The target is a bacterial phosphoenolpyruvate-utilizing N-terminal domain-containing protein.

Target sequence: ANAAIFEVHQMMLMDLDYVDSIKNIITTQEVNTEYAVATTGDNFSRMFASMDDAYMQGRAADVKDVSDRLLGILS

Starting nanobody, numbered sequentially rather than by an antibody scheme: QVQLQESGGGLVQPGGSLRLSCAASGLISDNVMWSWYRQAPGKERELVATTISDGTFRQYADSVKGRFTISRDNAKNTVSLQMNSLKPEDTAVYYCNLIDVTDDDTDKYWGQGTQVTVSS

Predicted complex (target, then binder):
């Protein structure tokens, strides 16, 4: 269970959409990395949570966990 | 308000192909998730394919993997679903869904649906 959750967290970090969203927020809003990570995590988590699919709704928690880990590293 | 309009449905023989399109009218943010769902008679609506924002992330139902491809055209605010090797089991009303996330809101939009019928 923990190994599977950890693998999902690494997959989300390697996802081009997640990384690109962080970069775009930094560039267009002229904000620091911590804000961009928090914003991206919130956006993606809300997207997944809003889907009409139980499996994809579960991804909302995974995205939140990944974002929280990144914020912990950056602080 | 954003409105979604599907097109491209129709009647096709088993083994055939169709391409569905969905266009959004109005302003959408940079943080959107496009999805295709389908609902067959007497069944619950199910997720078929989804994609996020500007990346290459794509997720498909197991029943359509290798046969369906979701793609998007950001310049036209459209998403498409290429459906190949169609089977009678793919017969359903297909709905476009858009989730648009802004600072304060999460908005969810549905199209009216387009009928796909696979019959010999």
């Amino acid at each position: 269970a923990n190994a599977a959750i950890f693998e999902v967290h690494q997959m989300m970090l390697m996802d081009l959409d997640y990384v690109d969203s962080i970069k775009n927020i930094i560039t267009t809003q002229e904000v620091n990395t911590e804000y961009a990570v928090a914003t991206t995590g919130d956006n993606f988590s809300r997207m997944f949570a809003s889907m009409d699919d139980a499996y994809m709704q579960g991804r909302a928690a995974d995205v939140k966990d990944v974002s929280d880990r990144l914020l912990g590293i950056l602080s | 308000q954003v409105q979604l309009q599907e097109s491209g449905g129709g009647l096709v023989q088993p083994g055939g192909s169709l391409r569905l399109s969905c266009a959004a009218s109005g302003l959408i943010s940079d943080n959107v998730m496009w999805s295709w769902y389908r609902q067959a008679p007497g069944k619950e609506r199910e997720l078929v394919a989804t994609t996020i924002s500007d990346g290459t992330f794509r997720q498909y139902a197991d029943s359509v993997k290798g046969r369906f491809t979701i793609s998007r055209d950001n310049a036209k605010n459209t998403v498409s679903l290429q459906m190949n090797s169609l089977k009678p089991e793919d017969t359903a009303v297909y709905y476009c869904n858009l989730i648009d996330v802004t600072d304060d809101d999460t908005d969810k939009y549905w199209g009216q649906g387009t009928q796909v019928t696979v019959s010999s």

All structures and effects on binding here are computed predictions, not measurements.

## Mutant 1

Q: What happens with the nanobody substitutions Asn31 to Phe, Thr56 to Ser and Thr102 to Ser?

A: Predicted binding is essentially unchanged, so the starting design remains the incumbent, the best so far. In CDR1, Phe31 rests on target Ile25, Asn43 and Met47, where Asn made little contact. CDR2's Ser56 gains a hydrogen bond to target Asp17, and CDR3's Ser102 keeps the backbone bond to target Arg46. Extra contacts need not bring a gain.

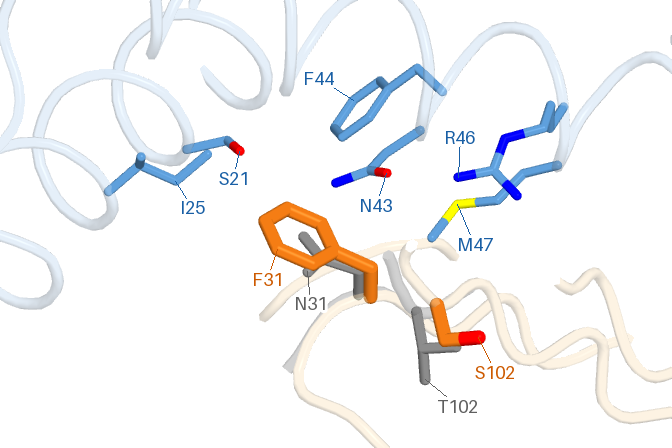
Asn31 to Phe and Thr102 to Ser near target Ile25, Arg46 and Met47, with old side chains gray, new ones orange and target residues blue. Throughout, dashed lines are the polar contacts of just the one model drawn; the discussion ignores those that don't recur across predictions.

## Mutant 2

Q: How do Val32 to Tyr and Phe57 to Ile fare?

A: The modelled interface holds level, and the incumbent stays. CDR1 position 32 only grazes target Met47 either way. CDR2 position 57 trades target Asp15 and Met56 for Asp17 and Phe44, apparently an even exchange.

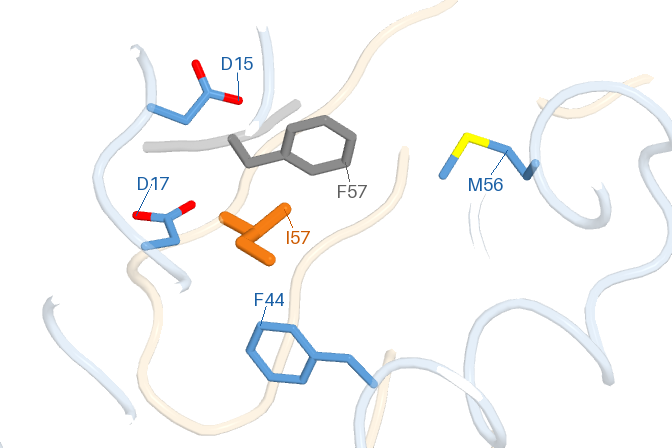
Phe57 to Ile among target Asp15, Asp17, Phe44 and Met56.

## Mutant 3

Q: What about Met33 to Phe with Lys108 to Arg?

A: This mutant is predicted to bind worse and is dropped. CDR1's Phe33 keeps Met's contacts with target Met47, Phe48 and Met51, adding Phe44. CDR3's Arg108 still bonds to the backbone of target Ser50 but loses the salt bridge to Asp52, a plausible cause despite the conserved charge.

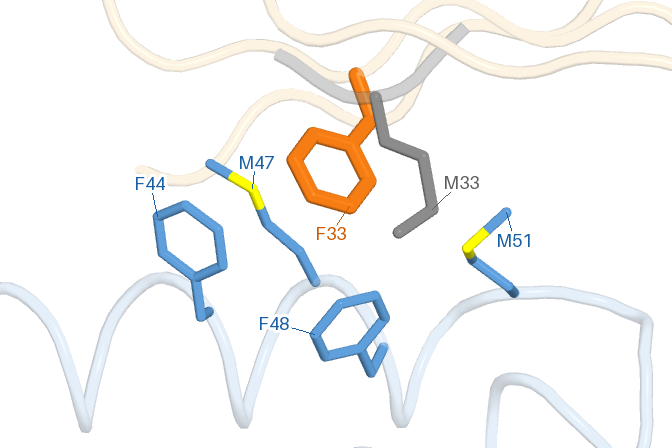
Met33 to Phe against target Phe44, Met47, Phe48 and Met51.

## Mutant 4

Q: What follows from Asp54 to Tyr and Gln59 to Asp, both in CDR2?

A: Expected affinity is about the same, so neither is kept. Tyr54 reaches target Asp20, Ser21 and Asn24, bonding to Asp20's backbone, where Asp had little contact. Position 59 still just brushes target Met56. Nanobody Ile99 loses target Met47, perhaps offsetting the gains.

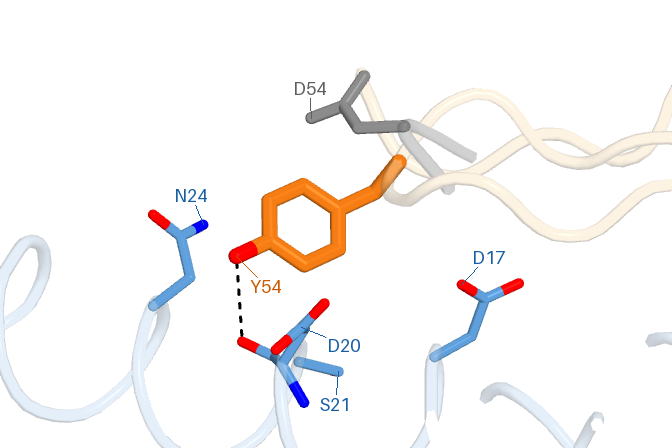
Asp54 to Tyr beside target Asp20, Ser21 and Asn24.

## Mutant 5

Q: What do Asn31 to Tyr and Ser53 to Trp do?

A: The modelled interface deteriorates, and both are discarded. Tyr31 hydrogen-bonds to target Gln29, and CDR2's Trp53 lies against target Phe44 and Met47. The original residues made little or no contact, so these additions leave the decline unexplained.

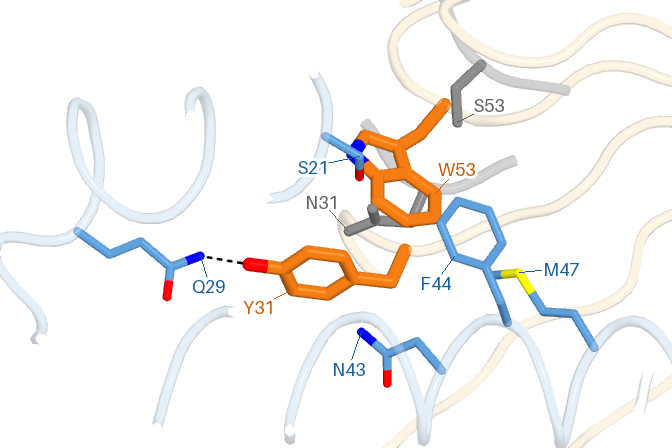
Asn31 to Tyr and Ser53 to Trp near target Gln29, Phe44 and Met47.

## Mutant 6

Q: And Ser53 to Lys with Asp105 to Glu?

A: The mutant is predicted to bind better and becomes the incumbent. Neither Ser53 nor Lys53 steadily contacts the target. CDR3's Glu105 forms a backbone hydrogen bond to target Arg46, which Asp only skimmed, and nanobody Phe57 gains target Met11. Lysine might suit this acidic target, but neither substitution is isolated.

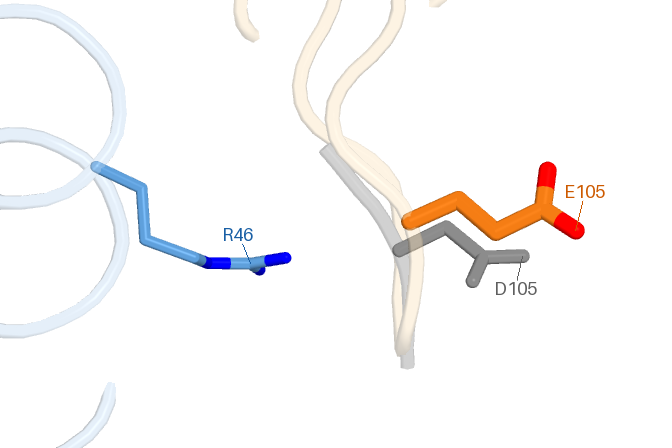
Asp105 to Glu beside target Arg46.

## Mutant 7

Q: How does the model treat Gly55 to Asn and Thr106 to Phe?

A: Binding becomes far less likely, by the model, and the incumbent stands. CDR2's Gly55 sat lightly against target Asp17, and CDR3's Thr106 against target Arg46 and Ser50. The mutant cannot be placed reliably, so crowding at either site is only a guess.

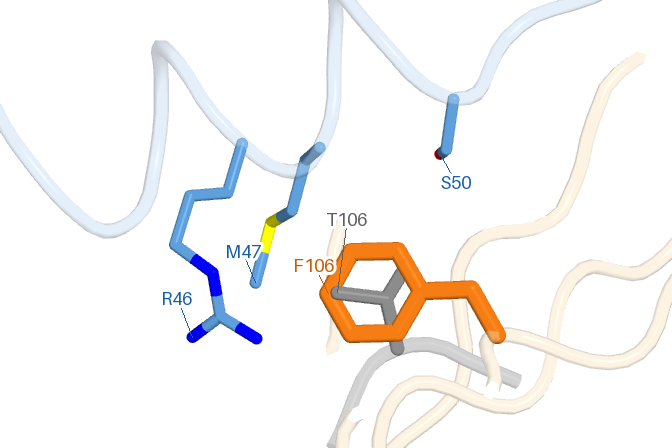
Thr106 to Phe near target Arg46, Met47 and Ser50.

## Mutant 8

Q: What comes of Val32 to Asp, Gln59 to Trp and Glu105 to Gln?

A: Together they are expected to reduce affinity, and none is retained. Asp32 remains marginal, and Trp59 meets target Met56 as Gln did. Gln105 loses the backbone bond to target Arg46, while nanobody Phe57 loses target Met11, Phe48 and Met56. These losses may outweigh new packing by nanobody Asn31 and Leu47.

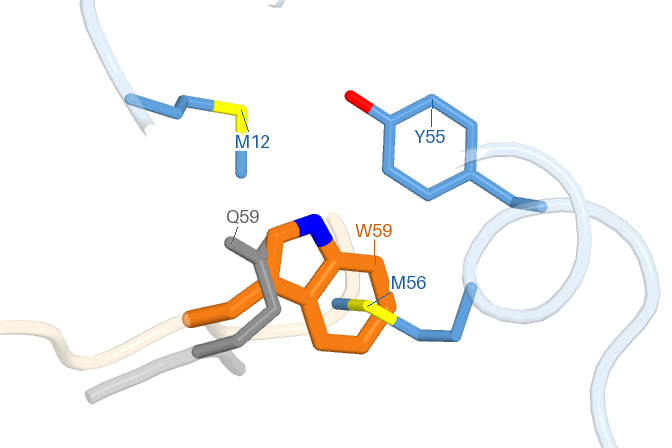
Gln59 to Trp near target Met12, Tyr55 and Met56.

## Mutant 9

Q: What is the effect of Ser35 to Ala and Asp104 to Tyr?

A: The modelled interface improves, making this the incumbent. CDR1's Ser35 grazed target Met51, and CDR3's Asp104 grazed target Arg46. Neither replacement makes steady contact, so contacts do not explain the gain.

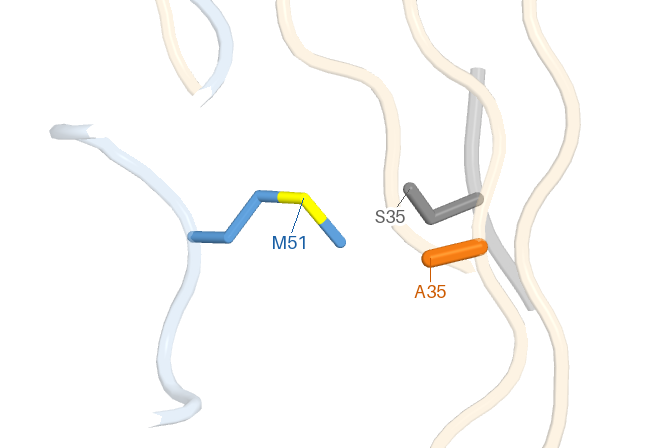
Ser35 to Ala near target Met51.

## Mutant 10

Q: How do Asp54 to Lys, Thr56 to Ser and Phe57 to Tyr perform?

A: This CDR2 trio is expected to enhance affinity and is carried forward. Ser56 keeps Thr's hydrogen bond to target Asp15, and both Ser56 and Tyr57 add backbone-to-backbone bonds with it. Tyr57 retains Phe's packing on target Asp15, Leu16, Phe48 and Met56, and adds Met12. Lys54 brushes target Leu16 and Asp17, where Asp had no steady contact. The backbone pairing plausibly anchors the loop, though credit cannot be divided.

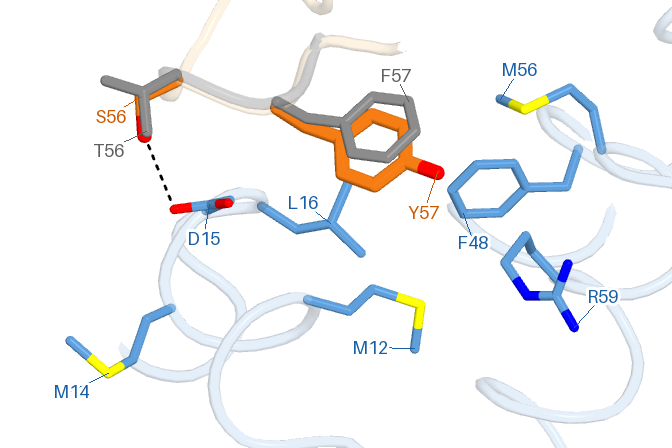
Phe57 to Tyr and Thr56 to Ser near target Met12, Asp15, Leu16, Phe48 and Met56.

## Mutant 11

Q: What happens with Gly55 to Tyr, Ile99 to Pro and Lys108 to Leu?

A: Predicted binding is far worse, and the incumbent stays. No dependable arrangement of the complex emerges. Leu cannot reproduce Lys108's salt bridge to target Asp52, Pro may distort CDR3 where Ile99 covered target Ser50 and Met51, and Tyr55 may crowd target Asp15 and Asp17.

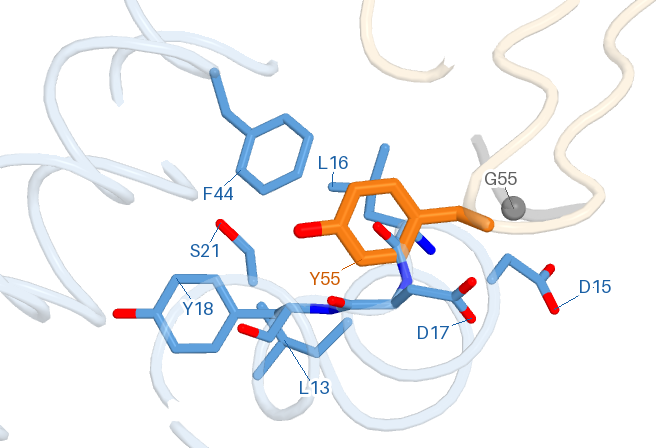
Gly55 to Tyr, laid onto the incumbent's pose, near target Asp15, Leu16 and Asp17.

## Mutant 12

Q: What about Val32 to Pro and Ala35 to Met?

A: The modelled interface deteriorates sharply, so both are set aside. Pro32 loses Val's slight contact with target Met47, while Met35 presses on target Met51, which Ala only skimmed. Nanobody Thr50 loses target Met56, and Ile52 shifts from target Met47 to Leu16. Proline's rigidity or methionine's bulk may disturb the fit.

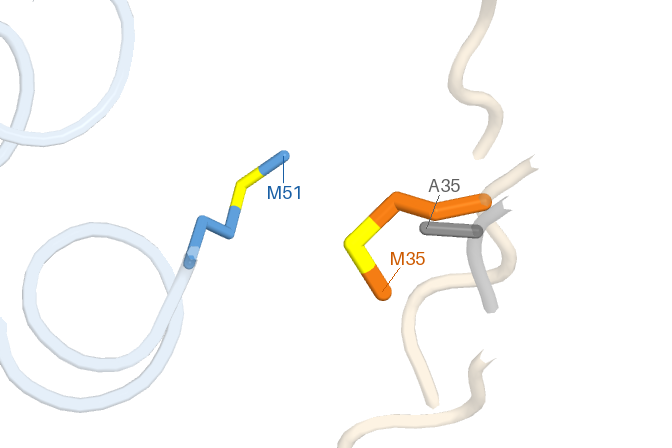
Ala35 to Met against target Met51.

## Mutant 13

Q: Where do Ser56 to Thr and Glu105 to Asp lead?

A: These reversions are predicted to bind worse and are not kept. Asp105 preserves the backbone bond to target Arg46. Thr56 keeps the backbone pairing with target Asp15 but loses Ser's additional hydrogen bond, the likelier cause.

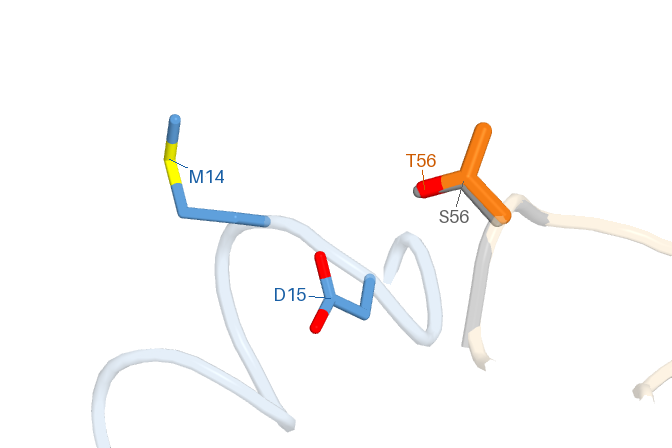
Ser56 to Thr beside target Met14 and Asp15.

## Mutant 14

Q: How do Gly55 to Asp and Thr106 to Ala fare?

A: The mutant is less likely to bind, by the model, and the incumbent remains. Asp55 bonds to the backbone of target Asp17 but brings like charges together. Nanobody Ser56 abandons target Asp15 for Asp17, and Ala106 loses Thr's hydrogen bond to target Arg46. Either loop could be responsible.

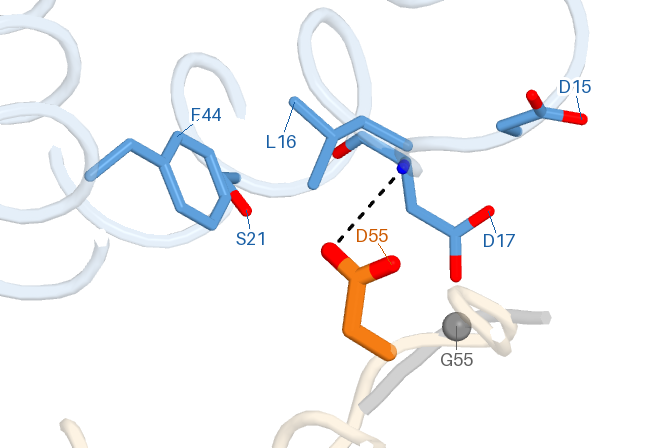
Gly55 to Asp near target Asp15, Leu16 and Asp17.

## Mutant 15

Q: What do Val32 to Thr and Ser56 to Thr do?

A: Expected affinity falls, and neither is adopted. Thr32, like Val, hardly reaches target Met47, and nanobody Thr50 loses target Met56. Thr56 again lacks the additional bond to target Asp15. The repeat suggests that Ser suits this loop once Tyr57 is present, although mutant 1 showed no advantage without it.

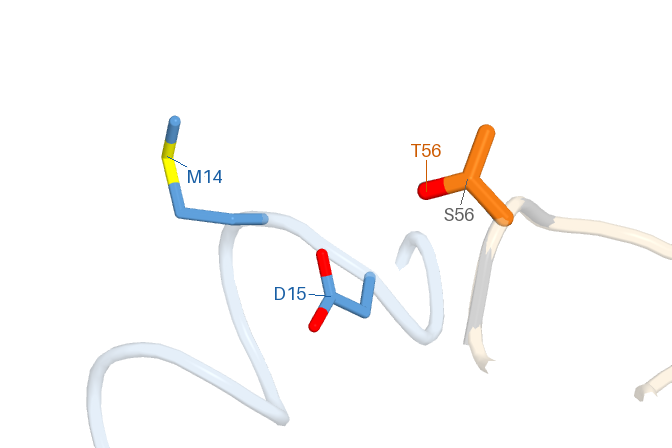
Ser56 to Thr next to target Met14 and Asp15.

## Mutant 16

Q: What results from Gly55 to Ile and Ile99 to Tyr?

A: This pair is predicted to bind much worse and is dropped. Ile55 contacts target Asp17, Tyr18 and Phe44, beyond Gly's reach. Tyr99 keeps target Ser50 and Met51 and adds a bond to Asp52's backbone. However, nanobody Ser56 and Tyr57 both lose their backbone pairing with target Asp15, suggesting that CDR2 is displaced.

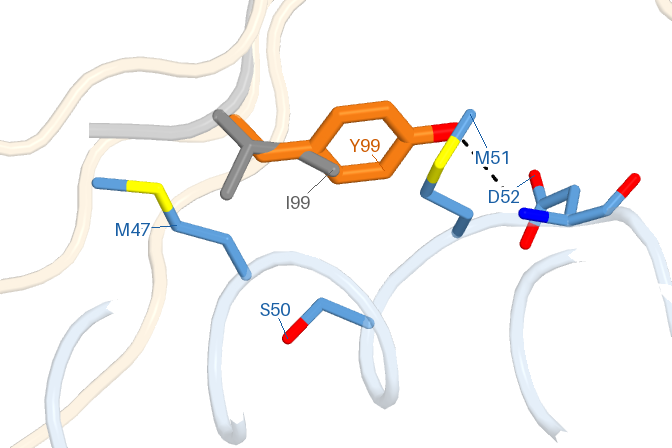
Ile99 to Tyr near target Met47, Ser50, Met51 and Asp52.

## What the predictions favor

The best design is mutant 10, carrying Ala35, Lys53, Lys54, Ser56, Tyr57, Tyr104 and Glu105. It is predicted to bind far better than the start, with a confidently modelled interface.

Final sequence: QVQLQESGGGLVQPGGSLRLSCAASGLISDNVMWAWYRQAPGKERELVATTIKKGSYRQYADSVKGRFTISRDNAKNTVSLQMNSLKPEDTAVYYCNLIDVTDYETDKYWGQGTQVTVSS

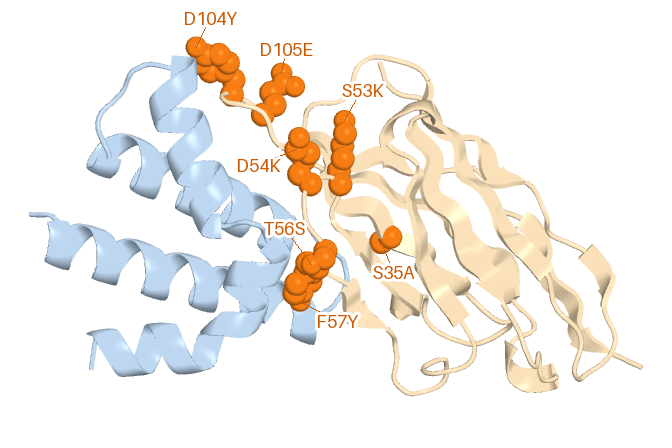
The final complex, with the target pale blue, the nanobody pale orange and changed side chains as orange spheres.

The predictions favor covering the target's hydrophobic helical patch (Phe44, Met47, Phe48, Met51 and Met56) with largely nonpolar nanobody side chains: Met33, Leu47, Thr50, Ile52, Ile99, Val101 and the aromatic Tyr57.

Polar anchors surround that patch. Target Asp15 pairs with the backbone of nanobody Ser56 and Tyr57, with the small Ser adding another hydrogen bond. Target Arg46 bonds to nanobody Thr106 and the backbones of Thr102 and Glu105. Target Asp52 takes salt bridges from nanobody Lys108 and framework Arg45, plus a backbone bond from Tyr37.

The predictions disfavor replacing nanobody Gly55 or Lys108, and combining Pro32 with Met35, although these changes were only tried in combination. Added bulk that buys contacts at the expense of an anchor is best avoided.